The target is a four helix bundle protein from Bacteria candidate phyla.

Target sequence: MSNQIQNPNDSKGEPLVPYGASKKRYDLGERTAKFGEEIIEFCQSLPNMLVNRPLINQLVRAGTSIGANYMEADGAESKKDFQHKISIAKKESKETMHWLRMVAKANPAKQEKCRTLWKEAHEFTLIFSSILKKKK

Starting minibinder sequence: DKLKELIEDFIEDLAEYSKIAVEEYEKEKKKGIKEALIYLLKRAYRTAMDVFIVKLKAEIKFQ

Here is the predicted structure of the unmutated complex.
């Protein structure tokens, strides 16, 4: 049996069951991947202005790196490597929040979308902080 | 022991994320939509579960 990565947009249709009654999914890899896709779509919607070009470059890199580093953690072969990749994902989440603030300043008409994305990136910092937290 | 610790972590995270959700709802309640609170609480639960599942998988993998 082989497992193949499926098209990430294969769930674009309406769920067959009511929300909340469907199969539950708690897949941080999927959540961070979808965030990266939303960042890409958002950046594609930004006006073609000179100020936006360096901001888009930084926002796309940071926003898609969250899921990339999480997937590295998911595949880690040691606890130390796992924790290191999670710490990088956390740093990328914080950096993404910063670039969203910059994009919002440069593009006032996009402030609501920036705020929505900012809130998700902030939730990633909370998630990764909790995963890294030691208990004694 | 480890499982109990993970469950305690989940409860703490859920409480924290739910508090954040309620605070966000209070800021936005001028919209007057009860579904907004339900949505935010569902997100808090999802987020706590995302953390719990990752911690559980890591515990199993690195035993």
């Amino acid at each position: 049996m082989s497992n193949q990565i499926q098209n990430p947009n294969d769930s674009k249709g309406e769920p067959l069951v009511p929300y909340g009654a469907s199969k539950k999914r708690y897949d941080l890899g999927e959540r961070t991947a979808k965030f990266g896709e939303e960042i890409i779509e958002f950046c594609q919607s930004l006006p073609n202005m000179l100020v936006n070009r360096p901001l888009i470059n930084q926002l796309v890199r940071a926003g898609t790196s969250i899921g990339a580093n999480y997937m590295e953690a998911d595949g880690a072969e040691s606890k130390k490597d796992f924790q290191h990749k999670i710490s990088i994902a956390k740093k990328e989440s914080k950096e993404t929040m910063h670039w969203l603030r910059m994009v919002a300043k440069a593009n006032p008409a996009k402030q609501e979308k920036c705020r929505t994305l900012w809130k998700e990136a902030h939730e990633f910092t909370l998630i990764f902080s909790s995963i890294l937290k030691k208990k004694k | 022991d480890k499982l109990k610790e993970l469950i305690e972590d989940f409860i703490e995270d859920l409480a924290e994320y739910s508090k954040i959700a309620v605070e966000e709802y209070e800021k936005e309640k001028k919209k007057g939509i009860k579904e907004a609170l339900i949505y935010l609480l569902k997100r808090a639960y999802r987020t706590a579960m995302d953390v719990f599942i990752v911690k559980l998988k890591a515990e199993i993998k690195f035993q």

Nothing here is measured: all structures and effects on binding are a model's predictions.

## Round 1: E16L

The parent, meaning the best design so far, is at first the starting minibinder. Its E16, on helix 1, only grazes the target's L126. If the binder carried E16L, would binding get stronger?

Prediction: No, it should stay about the same. L16 finds no lasting contact, so the hydrophobic side chain probably has nothing to bury against. The parent keeps E16.

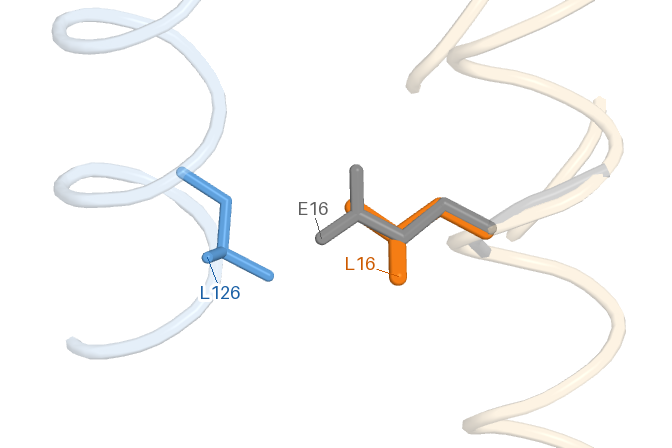
E16L beside the target's L126, with the old side chain gray, the new one orange and target residues blue. In every panel, a dashed line is a polar contact in that particular model; only those that persist from model to model count as bonds in the text.

## Round 2: T47N

T47, on binder helix 2, hydrogen-bonds to the target's R31 and E123 and rests against I127. Is T47N likely to gain or lose affinity?

Prediction: It is likely to gain affinity. N47 keeps those contacts and also presses against E123. Elsewhere, binder Y17, D50 and V51 gain contacts with the target's S130, L28 and I131, respectively, while binder E12 loses its salt bridge to K135 and binder K55 a hydrogen bond to S130. The longer amide may seat the helix better while serving the same polar partners. T47N is carried forward.

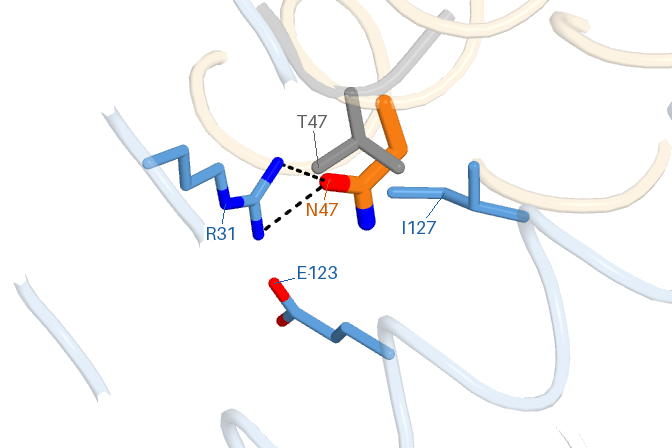
T47N with the target's R31, E123 and I127.

## Round 3: Y17R

Y17, on binder helix 1, lies against the target's L126 and hydrogen-bonds to its backbone and to S130. How would Y17R change the interaction?

Prediction: It would weaken it. R17 bonds to S130 but leaves L126, and binder D13, E24 and N47 lose contacts too. A flexible arginine probably cannot replace a ring that packs while holding a hydroxyl in place. Y17 stays.

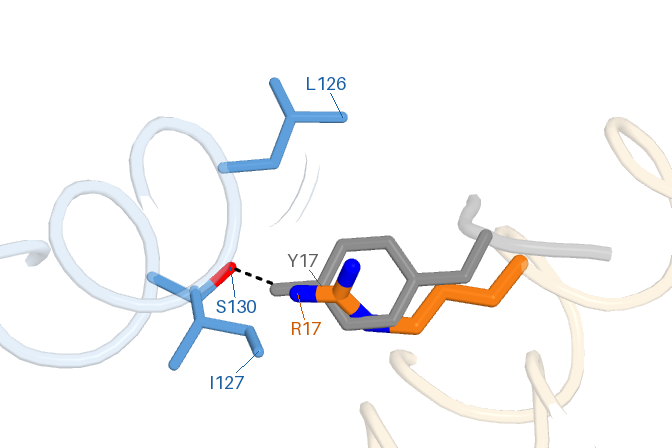
Y17R with the target's L126, I127 and S130.

## Round 4: V54Y

V54, on binder helix 2, nestles among the target's L28, Y70, F82 and I131. If V54Y were built, would it beat the parent at binding?

Prediction: Probably not; it would fall short. Y54 misses L28, binder K55 loses its hold on the target's S130 and I131, and binder K57 loses its salt bridge to D74. The ring seems too large for this hydrophobic pocket and may push its neighbours away. The mutation is dropped.

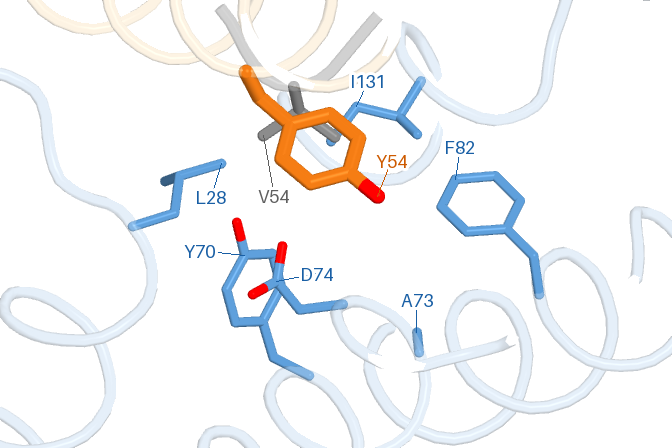
V54Y among the target's L28, Y70, D74, F82 and I131.

## Round 5: V51F

V51, a turn earlier on binder helix 2, sits against the target's I127, S130 and I131. With V51F, would the binder hold on more firmly?

Prediction: No, far less firmly. F51 retains S130 and I131 but loses I127. New links from binder E12 to the target's K135 and from binder K55 to the backbone of K133 do not compensate. The helices probably lie too close here to admit a ring. The parent keeps V51.

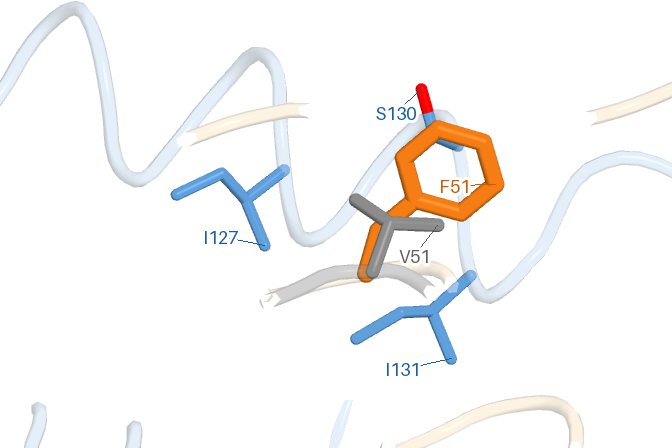
V51F with the target's I127, S130 and I131.

## Round 6: E5R

E5, early in binder helix 1, touches the target's K135 and forms a salt bridge with it. What does E5R mean for target engagement?

Prediction: Probably no change. R5 only brushes K135. Since even charge reversal is tolerated, this bridge to a loop at the target's end likely contributes little. E5R is not adopted.

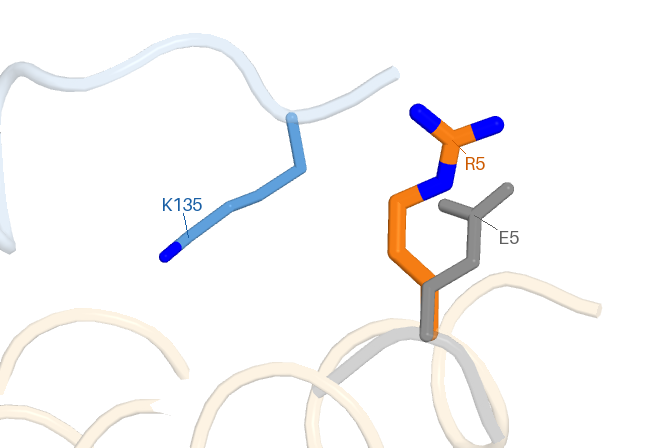
E5R near the target's K135.

## Round 7: E24K

E24, on binder helix 1, forms a salt bridge with the target's K119. If the binder carried E24K, would binding get stronger?

Prediction: Yes, it should get stronger. K24 lies against K119, bringing like charges close. Lysine's long hydrocarbon stem may supply some packing, but the contacts do not really explain why giving up an attraction helps. E24K joins T47N in the parent.

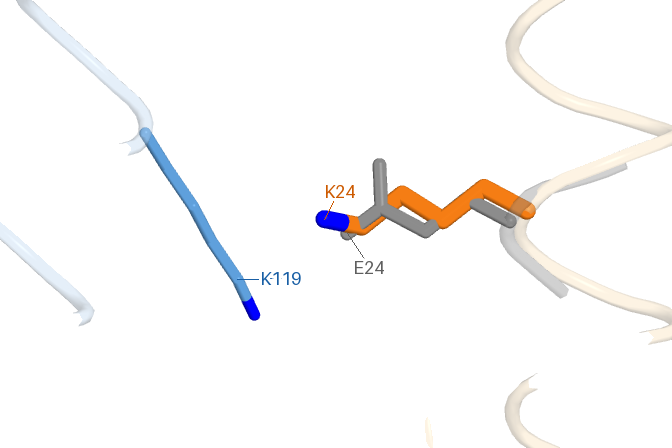
E24K beside the target's K119.

## Round 8: R46G

R46, on binder helix 2, leans on the target's Y26 and R31, close to the latter's positive charge. Is R46G likely to gain or lose affinity?

Prediction: Likely neither; affinity probably holds. G46 just skims Y26. Relief from repulsion may offset the lost packing, or the side chain may simply matter little. The parent retains R46.

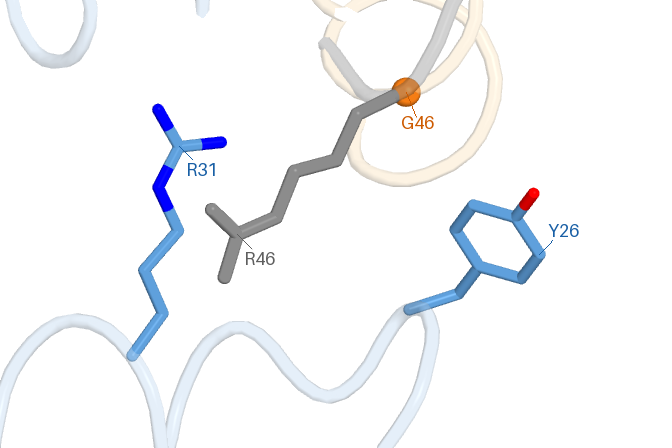
R46G with the target's Y26 and R31.

## Round 9: R43Q

R43, on binder helix 2, also sits near the target's R31, and forms salt bridges with its E120 and E123. How would R43Q change the interaction?

Prediction: It would weaken it. Q43 loses the bridges and hardly reaches R31. Binder K24 now pairs with E123 and binder Y45 meets the target's Y26, without making up the difference. Arginine's attraction to the acidic patch apparently outweighs its repulsion from R31. R43 stays.

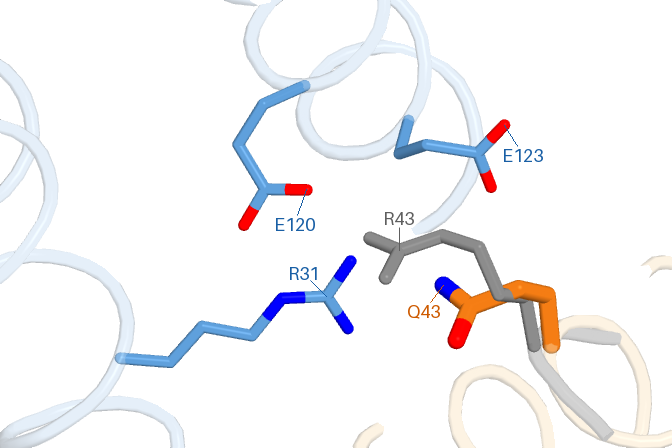
R43Q with the target's R31, E120 and E123.

## Round 10: E28D

E28, on binder helix 1, has no stable contact with the target. If E28D were built, would it outdo the parent at binding?

Prediction: Probably not; they would be even. D28 makes no lasting contact either, and shortening the side chain at the same charge presumably leaves the interface alone. The parent is unchanged.

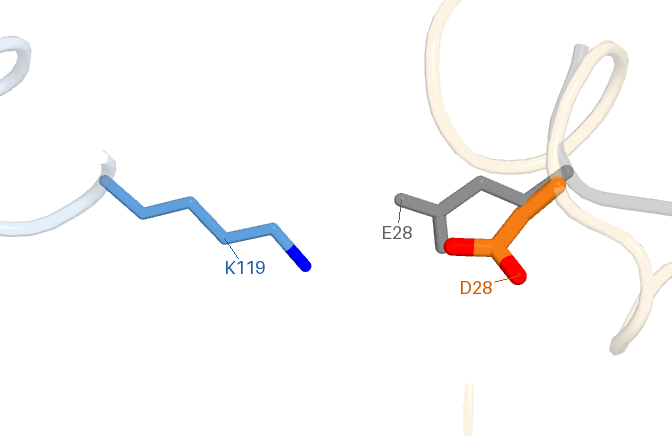
E28D, shown with the target's K119.

## Round 11: D9N

D9, on binder helix 1, makes a salt bridge to the target's K135. With D9N, would the binder hold on more firmly?

Prediction: No, about as firmly as before. N9 touches K135 without the charge pairing. As with E5R, an individual bridge to this lysine appears dispensable. D9N is set aside.

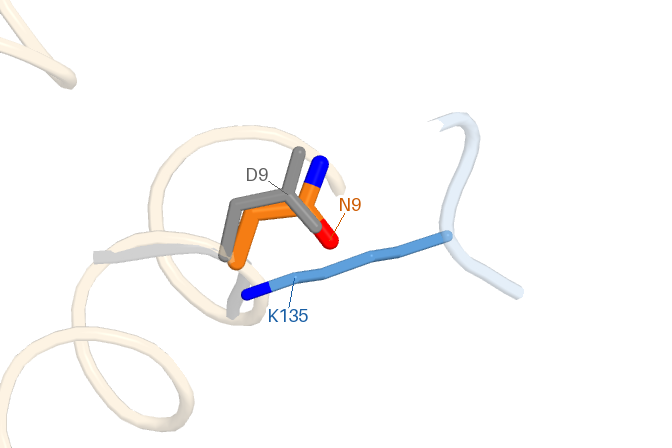
D9N beside the target's K135.

## Round 12: N47Y

The binder's N47 hydrogen-bonds to the target's R31 and E123 and fits against E123 and I127. What does N47Y mean for target engagement?

Prediction: Probably much weaker engagement. Y47 keeps only I127, and binder Y17 loses its packing against the target's L126 and its bond to S130. Both threonine and asparagine can bond to the charged pair here, whereas the bulky ring likely overshoots it and disturbs helix 1. N47 remains.

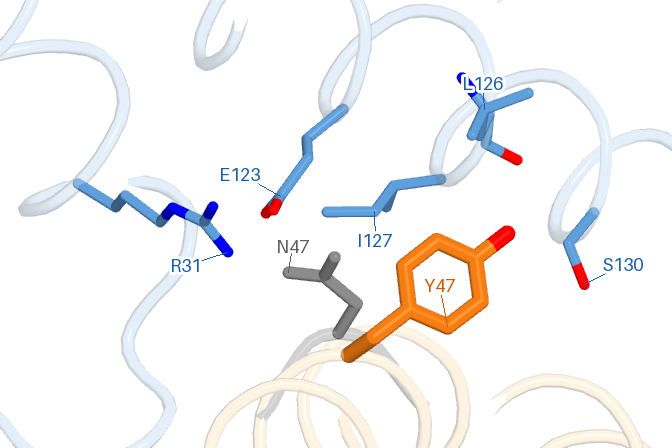
N47Y with the target's R31, E123, L126, I127 and S130.

## Round 13: V51I

The binder's V51 contacts the target's I127, S130 and I131. If the binder carried V51I, just one carbon larger, would binding get stronger?

Prediction: No, it should weaken instead. I51 loses I131, and binder N47 loses its hydrogen bond to the target's E123, although binder D9 gains packing against K135. Even a small enlargement seems to upset the fit, if less than phenylalanine does. Valine is retained.

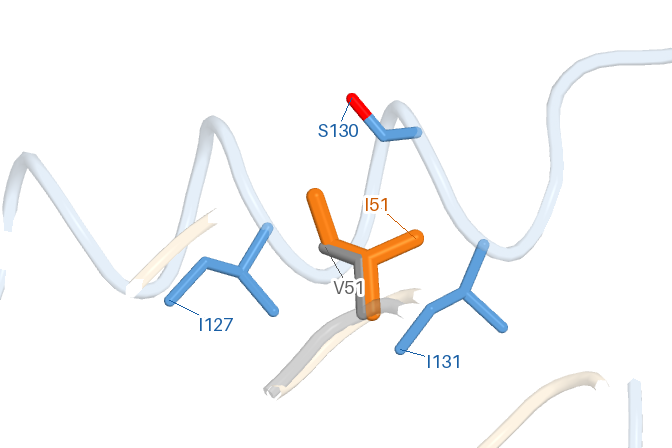
V51I against the target's I127, S130 and I131.

## Round 14: V54L

The binder's V54 occupies the pocket lined by the target's L28, Y70, F82 and I131. Is V54L likely to gain or lose affinity?

Prediction: It is likely to lose a great deal. L54 parts from L28 and F82. Binder K57 loses its bridge to the target's D74 and binder R46 its packing against R31, while binder E59 gains a bridge to K79. Leucine fares worse than the larger tyrosine, so shape probably matters as well as size: valine branches next to the backbone, which may suit this pocket. V54 stays.

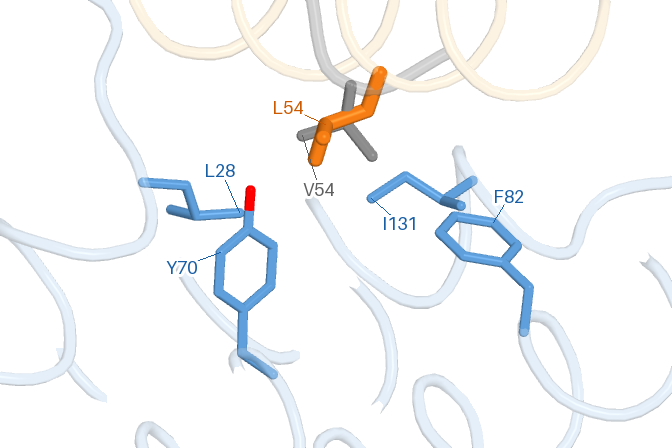
V54L among the target's L28, Y70, F82 and I131.

## Round 15: A36D

A36, in the loop between the binder's helices, makes no persistent contact with the target. How would A36D change the interaction?

Prediction: It would strengthen it. D36 also stays clear of the target, so contacts do not explain the gain. Aspartate often stabilizes the start of a helix and might do so for helix 2, but that is conjecture. A36D enters the parent alongside T47N and E24K.

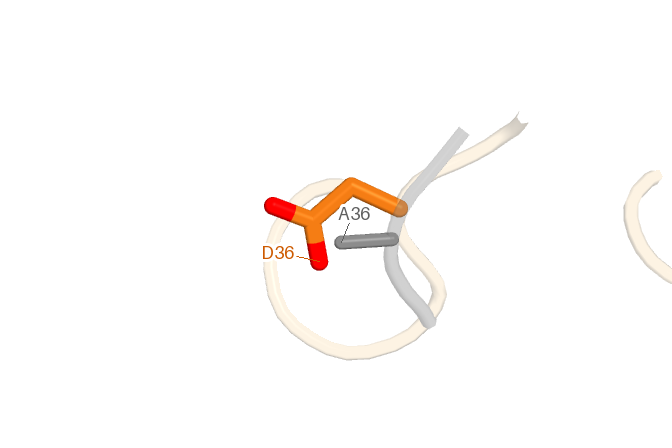
A36D, with no target residue near enough to draw.

## Round 16: V51E

The binder's V51 lies against the target's S130 and its hydrophobic I127 and I131. If V51E were built, would it beat the parent at binding?

Prediction: Probably not; it would fall short. E51 touches and hydrogen-bonds to S130 but abandons the isoleucines. Binder Y17 loses its hydrogen bonds and binder E16 a bridge to the target's K133, though binder D50 gains a bond to the backbone of the target's D27. A charged group is probably a poor trade for nonpolar packing here. The mutation is discarded.

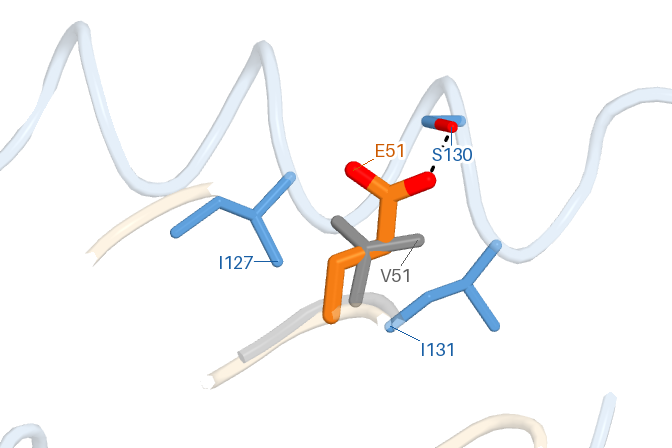
V51E with the target's I127, S130 and I131.

## Round 17: K55L

K55, on binder helix 2, hydrogen-bonds to the backbone of the target's S130 and rests on I131. With K55L, would the binder hold on more firmly?

Prediction: No, about as firmly as before. L55 gives up the bond, keeps I131 and reaches the target's K134. Binder D13 switches its bridge from K133 to K134, and binder D9 and R43 gain packing. These exchanges may roughly cancel. The parent keeps K55.

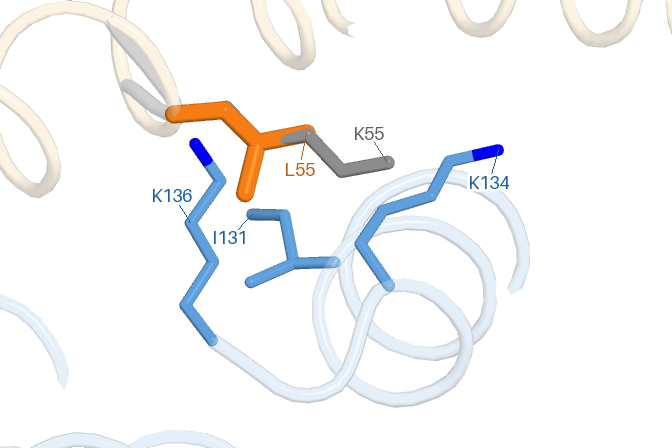
K55L with the target's I131, K134 and K136, the old binder overlaid on the new pose.

## What does this target want from a binder?

The best design overall is E24K+A36D+T47N, predicted to bind far better than the starting minibinder, with a confidently modelled interface.

Final sequence: DKLKELIEDFIEDLAEYSKIAVEKYEKEKKKGIKEDLIYLLKRAYRNAMDVFIVKLKAEIKFQ

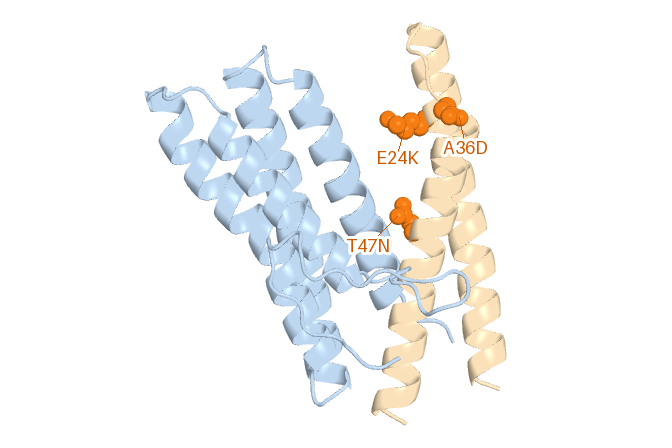
The final complex, with the target pale blue, the binder pale orange and the side chains that differ from the start as orange spheres.

The predictions favor a compact hydrophobic core on binder helix 2: valine at 51 against the target's I127, S130 and I131, and valine at 54 among its L28, Y70, F82 and I131. Every replacement tried at either position lowers predicted binding, even the conservative ones.

Around that core, they favor a small hydrogen-bonding side chain at binder position 47, asparagine over threonine, for the target's R31 and E123. They also favor arginine at binder position 43 for the target's E120 and E123, and tyrosine at 17 for its L126 and S130. Binder K24 and D36 help in the model, for reasons the contacts leave open.

The changes to avoid, by these predictions, are extra bulk at binder positions 47, 51 and 54, a negative charge at 51, and loss of the charge at 43 or the ring at 17. The single mutations tried at 5, 9, 16, 28, 46 and 55 leave computed binding about the same, so those positions look more forgiving.